Antibody Fv designs against a DJ-1/PfpI family protein

The target is a DJ-1/PfpI family protein from Thermomonosporaceae.

Target sequence: MRVAFVIYDGFQILDLTGPHEVFEATGRYECLVVGRRAGPVTASGGLRVHAPSGPDLAPESIDTLVVAGGAGVDEARGDAALVGWVARTARTARRVASVCSGALLLAEAGVLEGRRVTTHWGREEQLQV

Starting heavy chain (HC) and light chain (LC), each numbered sequentially: VH: EVQLVESGAEVKKPGSSVKVSCMASGGTSGVNWISWVRQAPGQGLEWMGGINVFYGIANYAQKFQGRVTITADASTSTVYMELSSLRSEDTAVYYCARIGKEYLPSGIAYYLDVWGQGTTVTVSS VL: QSALTQPASLSGSPGQSITISCSGSSSDIGDGGSISWYQQHPGKAPKLIIYDASKRPSGVSDRLSGSKSGTTASLTISGLQAEDEADYYCSSNETLTNTVFGGGTKLTVL

Co-folded model of the target and the binder:
Amino acid sequence: MRVAFVIYDGFQILDLTGPHEVFEATGRYECLVVGRRAGPVTASGGLRVHAPSGPDLAPESIDTLVVAGGAGVDEARGDAALVGWVARTARTARRVASVCSGALLLAEAGVLEGRRVTTHWGREEQLQV
Amino acid sequence: EVQLVESGAEVKKPGSSVKVSCMASGGTSGVNWISWVRQAPGQGLEWMGGINVFYGIANYAQKFQGRVTITADASTSTVYMELSSLRSEDTAVYYCARIGKEYLPSGIAYYLDVWGQGTTVTVSS
Amino acid sequence: QSALTQPASLSGSPGQSITISCSGSSSDIGDGGSISWYQQHPGKAPKLIIYDASKRPSGVSDRLSGSKSGTTASLTISGLQAEDEADYYCSSNETLTNTVFGGGTKLTVL
Repeated sequence: MRVAFVIYDGFQILDLTGPHEVFEATGRYECLVVGRRAGPVTASGGLRVHAPSGPDLAPESIDTLVVAGGAGVDEARGDAALVGWVARTARTARRVASVCSGALLLAEAGVLEGRRVTTHWGREEQLQV
Repeated sequence: EVQLVESGAEVKKPGSSVKVSCMASGGTSGVNWISWVRQAPGQGLEWMGGINVFYGIANYAQKFQGRVTITADASTSTVYMELSSLRSEDTAVYYCARIGKEYLPSGIAYYLDVWGQGTTVTVSS
Repeated sequence: QSALTQPASLSGSPGQSITISCSGSSSDIGDGGSISWYQQHPGKAPKLIIYDASKRPSGVSDRLSGSKSGTTASLTISGLQAEDEADYYCSSNETLTNTVFGGGTKLTVL
């Protein structure tokens, strides 16, 4: 199964690295990382992570979409290409989740309408729009 | 260079068990996932299962579920495969192999890039 | 029967090109699977020769090439030599724990 993690400059490093490690440890998931573009993405603490792809990533099926939070979310939700990719991907994904303020990016993409969405790491908290 | 060295050949009776070891040596950074693949005489390659060496989390092909156990000892860089309730059909060469991966814009490439020399297991009365 | 279908045997003359096919489902080849090819000489362990359908590991001859179209992957060997006589396996990985092998192709160089 494919899991896609959405990151952007100013994301919280644990919002990616925590869930990515959990999914990878099982060996049952192909864990993809998507930034605003292929290349380096700087976390809020200054560590740089290489995103292999941007919004032009086109695997035909994503089972689980996870959006990282962070202080950079306000700038990221203004990126039409990223928001558009999130919106398209969320239409066919079985599961959509966000960590912390990553829910704001899902809201900008129009994903939250009529859906139950988990907004906390390892705990359930539901957002209704 | 990473090398995988397997234990020696085994001759077993039906109904017994065999435990094959696979030790990583050389420049061993990046040995995170080991698979077991067997090949019966004159037959093709068959994936049996694999293990996350660091966490010890194993996954098995459905055909072998309940008969195979894969374990790891990270302190010795060694992985073990145990096959129980042996039958004559289990006569094969058993390979361990490292699963490598590469992140690409198109997705993730997976491949078996380092192979052990193989362990011959013969099951006969 | 294997989920990946290869011809059981092929033959060619020295200097010719030969292509080995590997057909599967959309999930194994078309959409999802990472395709690799392995060469196995008698009595030896398999050796990775192609990954990601078309990439060669360091040290693998440029006479070997791979491609994918639709639900078929292909391995092409140009300029056949005696050393190319071996068994060839395609493989698909959707994840680290979902590995499928083709039935294998015995290549004979006449």

All structures and binding changes here are computed predictions, not measurements.

1. Might you tell me whether HC N59Y makes this Fv a weaker binder? Result: Yes, a far weaker one is predicted. N59, in CDR-H2, hydrogen-bonds to target R28 and the backbone of target T26. With tyrosine, the complex cannot be placed reliably. The ring is probably too large to reproduce the small amide's bonds.

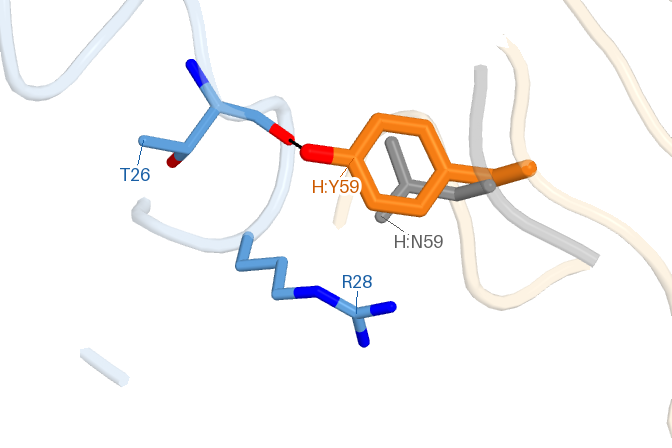
HC N59Y beside target T26 and R28, with the old side chain gray, the new one orange and target residues blue. Dashes in these pictures mark polar contacts in a single prediction; some don't hold up in repeat predictions, and the text doesn't count them.

2. If LC E94K were made, would you call the binder stronger or weaker? Result: Neither; predicted binding is comparable. Both side chains at this CDR-L3 position only graze target E30, perhaps too lightly for the charge reversal to matter.

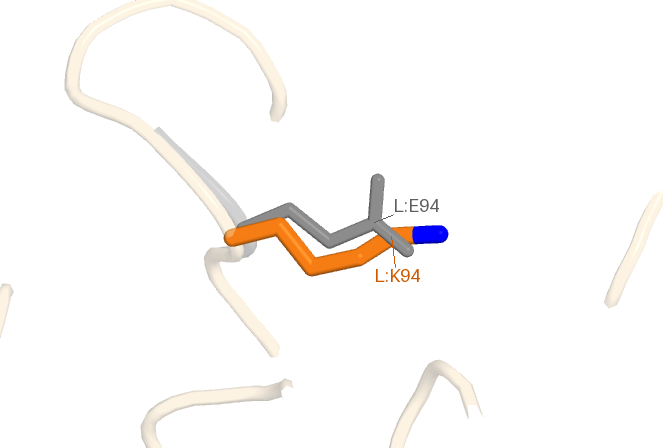
LC E94K, with no target residue close enough to draw.

3. Would HC W33L, HC N59K and LC D31M together be a step backward? Result: Yes, predicted binding worsens sharply. In the parent sequence, W33 of CDR-H1 rests against target T26 and G27, N59 makes its two hydrogen bonds, and D31 of CDR-L1 forms a salt bridge and a backbone hydrogen bond with target R2. No dependable binding arrangement emerges. The smaller leucine, the lysine near an arginine and the lost acid could each contribute.

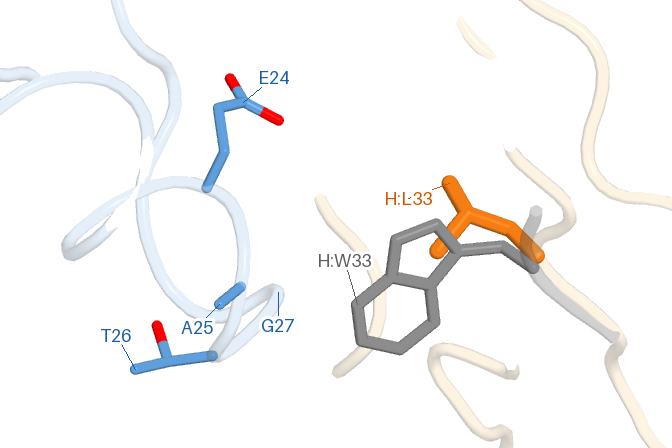
HC W33L, overlaid on the parent's pose, with target E24 through G27.

4. Would HC W33K, HC N52W and LC L96S likely compromise the hold on the target? Result: Yes, severely, in the prediction. W33 and L96 (CDR-L3) both lie against target G27, while N52 (CDR-H2) hydrogen-bonds to the backbone of target A25. The new complex is too uncertain to read. Stripping nonpolar surface from two positions and crowding a third may spoil the fit, but the effects cannot be separated.

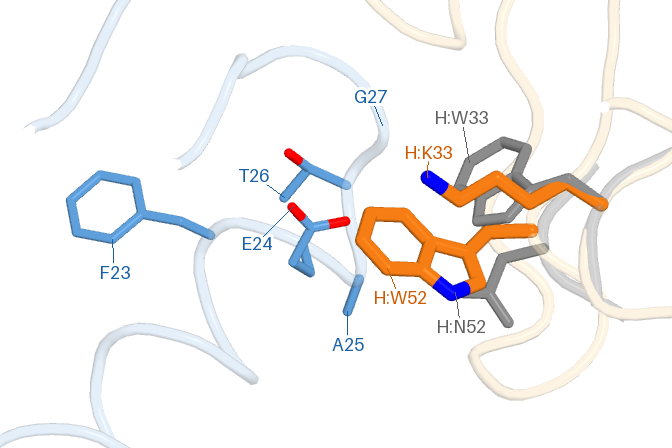
HC W33K and N52W, overlaid on the parent's pose, with target F23 through G27.

5. Do HC N52D and LC T95V leave affinity intact? Result: No, predicted affinity drops steeply. N52 bonds to the target A25 backbone, while T95 of CDR-L3 bonds to the target G27 backbone and touches R28 and Y29. Neither new side chain can donate a hydrogen bond, which may explain why no convincing complex forms. Either replacement could be responsible.

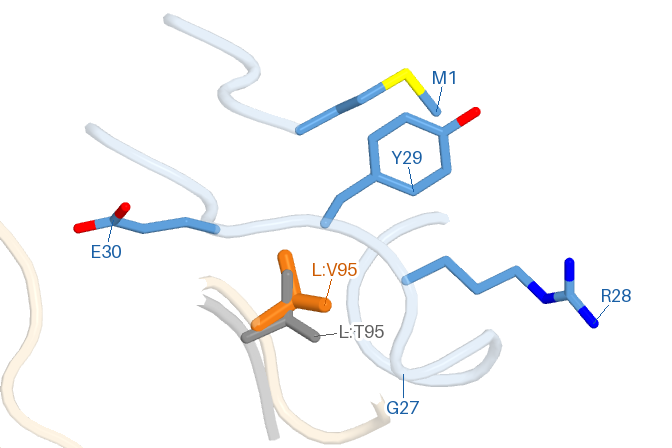
LC T95V with target M1 and G27 through E30.

6. I wonder, does HC Y55I make this a weaker binder? Result: Yes, much weaker by prediction. Y55 of CDR-H2 lies against E21 and A25 on a target helix and hydrogen-bonds to E21. Isoleucine yields no trustworthy placement, plausibly because it lacks both the ring's reach and the hydroxyl.

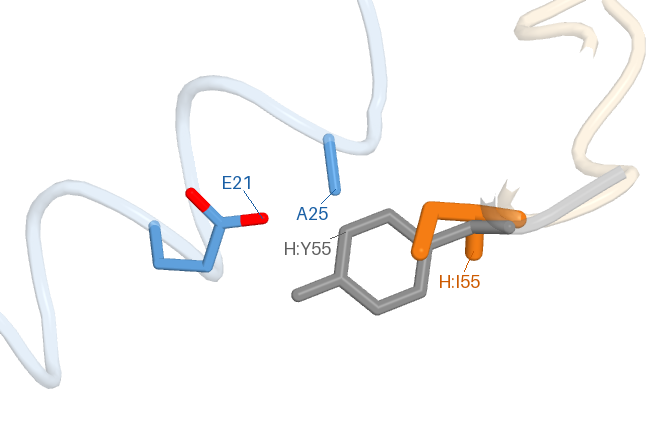
HC Y55I with target E21 and A25.

7. With HC I57L, would you expect a stronger or weaker binder? Result: Neither; modelled binding is much as before. Both residues at this CDR-H2 position nestle against target A25, whose methyl group seems equally suited to either nonpolar isomer.

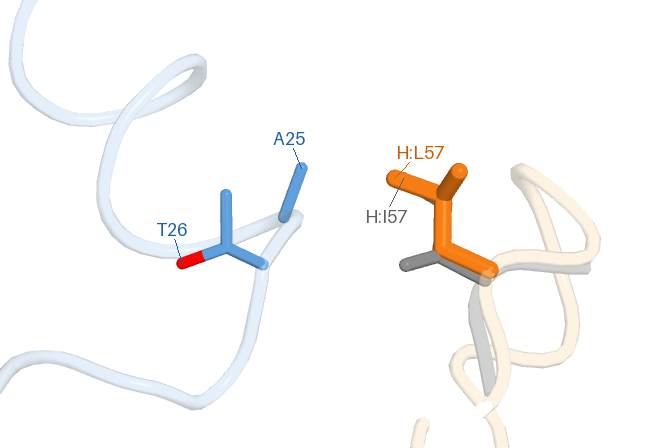
HC I57L with target A25 and T26.

8. Would HC G107H set the binder back? Result: No, it is a predicted step forward, and this design becomes the parent sequence. Like glycine, histidine only brushes target E30 and L32, but nearby HC P105 gains a backbone hydrogen bond to target S53. The benefit may be indirect, with the less flexible residue favoring a useful shape of CDR-H3.

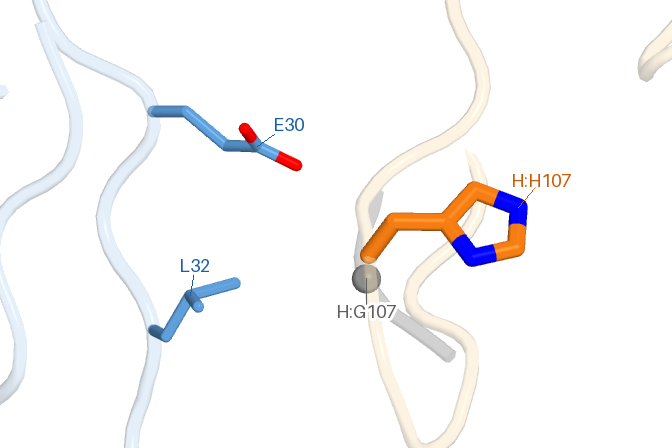
HC G107H with target E30 and L32.

9. Is LC D31E likely to loosen the hold? Result: Unlikely; the computed hold stays about the same. In the current parent sequence, D31 no longer forms its salt bridge and makes only glancing contact with target R2. Glutamate keeps the charge and, despite its length, does no more.

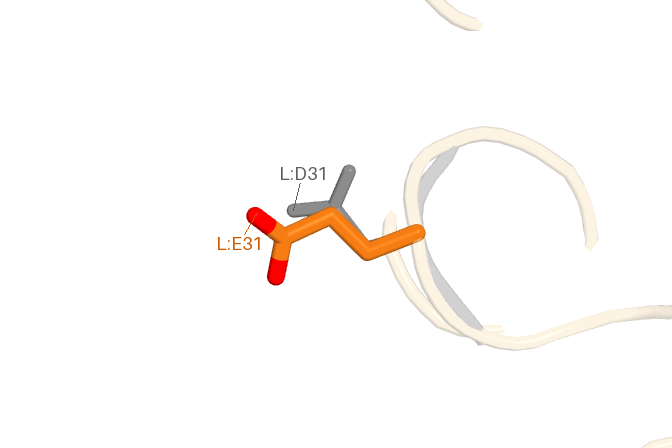
LC D31E, with no target residue close enough to draw.

10. Does HC N52D alone preserve affinity? Result: No, predicted affinity falls a long way, and the binding geometry is left unresolved. Aspartate matches asparagine in size but cannot donate to a backbone carbonyl, the likely partner on target A25. It also brings negative charge near target E24. This replacement could by itself account for design 5.

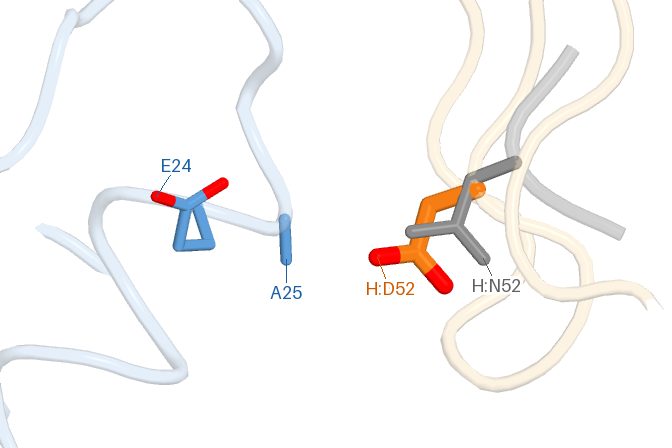
HC N52D with target E24 and A25.

11. Could you tell me whether HC N52T, N59F and Y110W weaken the binder? Result: Yes, greatly, as modelled. The two asparagines bond to target A25, T26 and R28, whereas Y110 of CDR-H3 only skims target Y29 and E30. No reliable complex is found. Losing both amides is a plausible cause, consistent with designs 1 and 10, though no replacement is isolated here.

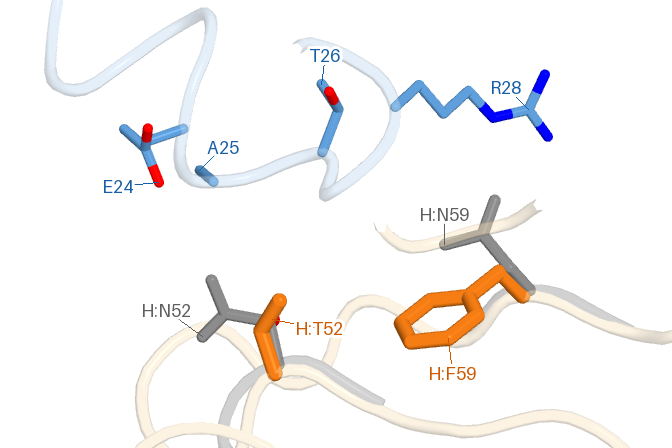
HC N52T and N59F, overlaid on the parent's pose, with target E24, A25, T26 and R28.

12. If LC G32Y and T97S were made, would you call the binder stronger or weaker? Result: Stronger by prediction, and both enter the parent sequence. G32 of CDR-L1 has no consistent target contact, while tyrosine leans on target R2 and hydrogen-bonds to target S61. In CDR-L3, serine keeps both of threonine's hydrogen bonds to the target G27 backbone but gives up its packing there. Two hydrogen bonds disappear elsewhere: HC Y103 to target E24, and the LC L96 backbone to target G27. The tyrosine's new contacts may outweigh these losses, but neither replacement is tested alone.

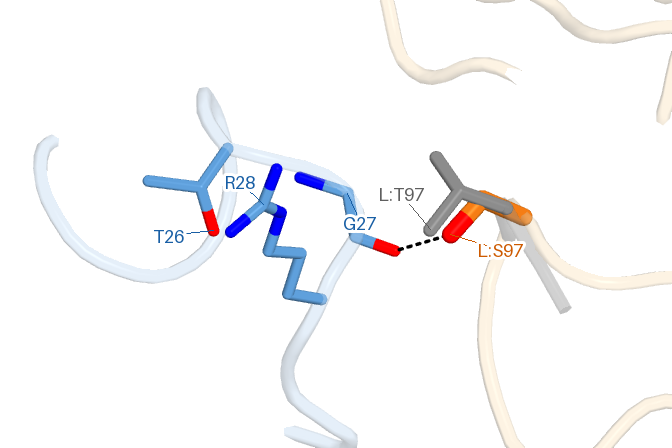
LC T97S with target T26, G27 and R28.

13. Would HC Y103T, LC T95N and LC N98D be a step backward? Result: No, predicted binding improves, and all three join the parent sequence. Y103 of CDR-H3 by now has only faint contacts, whereas the smaller threonine settles against target P52. N95 hydrogen-bonds to the target backbone at R28, where T95 used G27, and adds G27 to its packing against R28 and Y29. N98 of CDR-L3 has no lasting contact, and aspartate just reaches target R28, whose charge may suit it. LC L96 also regains its backbone bond to target G27. The gain belongs to the set as a whole.

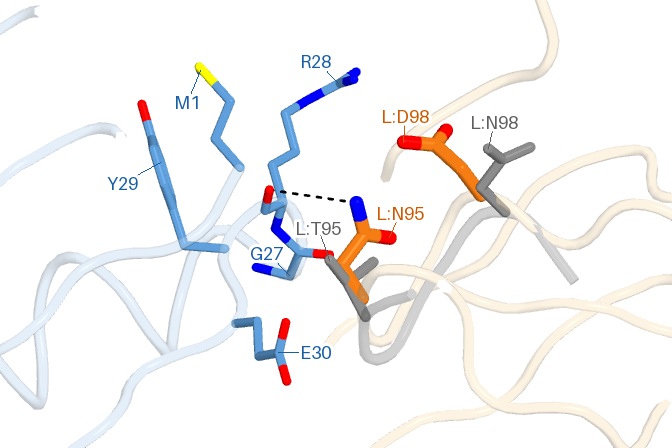
LC T95N and N98D with target M1 and G27 through E30.

14. Would HC Y55D, N59I and S106T likely compromise the hold? Result: Yes, the predicted hold is far poorer, with no credible arrangement of the complex. Aspartate puts an acid where Y55 bonds to acidic target E21, and isoleucine cannot make N59's bonds to target T26 and R28. S106 of CDR-H3 is only marginally in contact. Designs 1 and 6 make positions 59 and 55 the likelier causes.

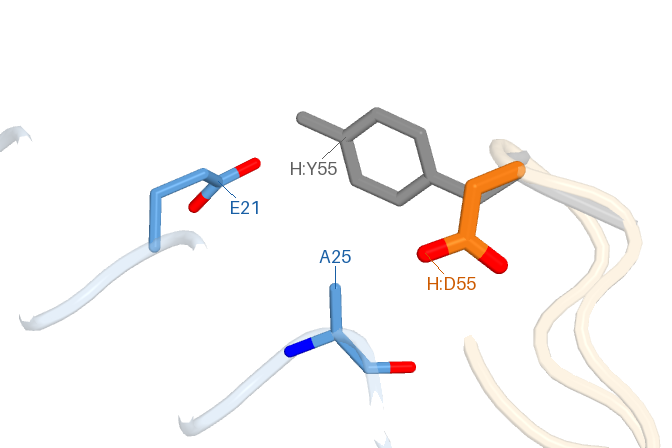
HC Y55D, overlaid on the parent's pose, with target E21 and A25.

Design 13 is the best overall, carrying HC Y103T and G107H with LC G32Y, T95N, T97S and N98D. It is predicted to bind far better than the start, with moderate confidence in the modelled interface.

Final sequences: VH: EVQLVESGAEVKKPGSSVKVSCMASGGTSGVNWISWVRQAPGQGLEWMGGINVFYGIANYAQKFQGRVTITADASTSTVYMELSSLRSEDTAVYYCARIGKETLPSHIAYYLDVWGQGTTVTVSS VL: QSALTQPASLSGSPGQSITISCSGSSSDIGDYGSISWYQQHPGKAPKLIIYDASKRPSGVSDRLSGSKSGTTASLTISGLQAEDEADYYCSSNENLSDTVFGGGTKLTVL

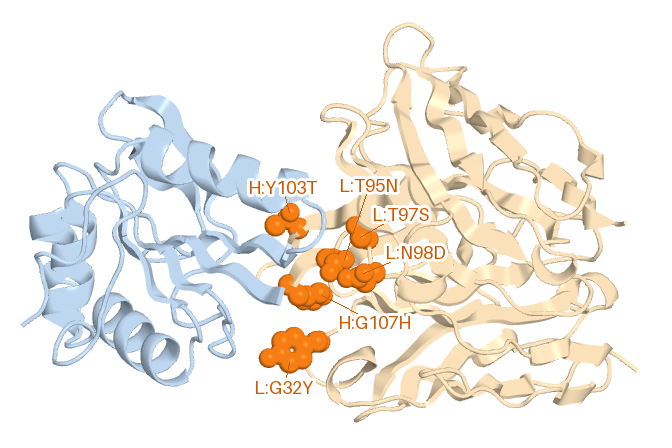
The final complex, with the target pale blue, the binder pale orange and side chains that differ from the start as orange spheres.

The predictions favor a binder that grips target E21 through E30, largely by hydrogen bonds to exposed backbone. In CDR-H2, they favor amides at HC 52 and 59, tyrosine at HC 55 for target E21, and isoleucine or leucine at HC 57. HC W33 covers target T26 and G27, though it is never replaced alone. In CDR-H3, K101 pairs with target E24, T103 meets P52, and the backbones of P105 and I108 bond to S53 and E30, with histidine preferred to glycine at HC 107.

On the light chain, the favored combination has small polar residues at LC 95 and 97, flanking L96 at the target G27–Y29 loop, and tyrosine at LC 32 reaching target R2 and S61. The lightly touching LC 31 and 94 tolerate the replacements tried singly. The predictions argue against an acid at HC 52, a bulky ring at HC 59 and loss of the tyrosine at HC 55.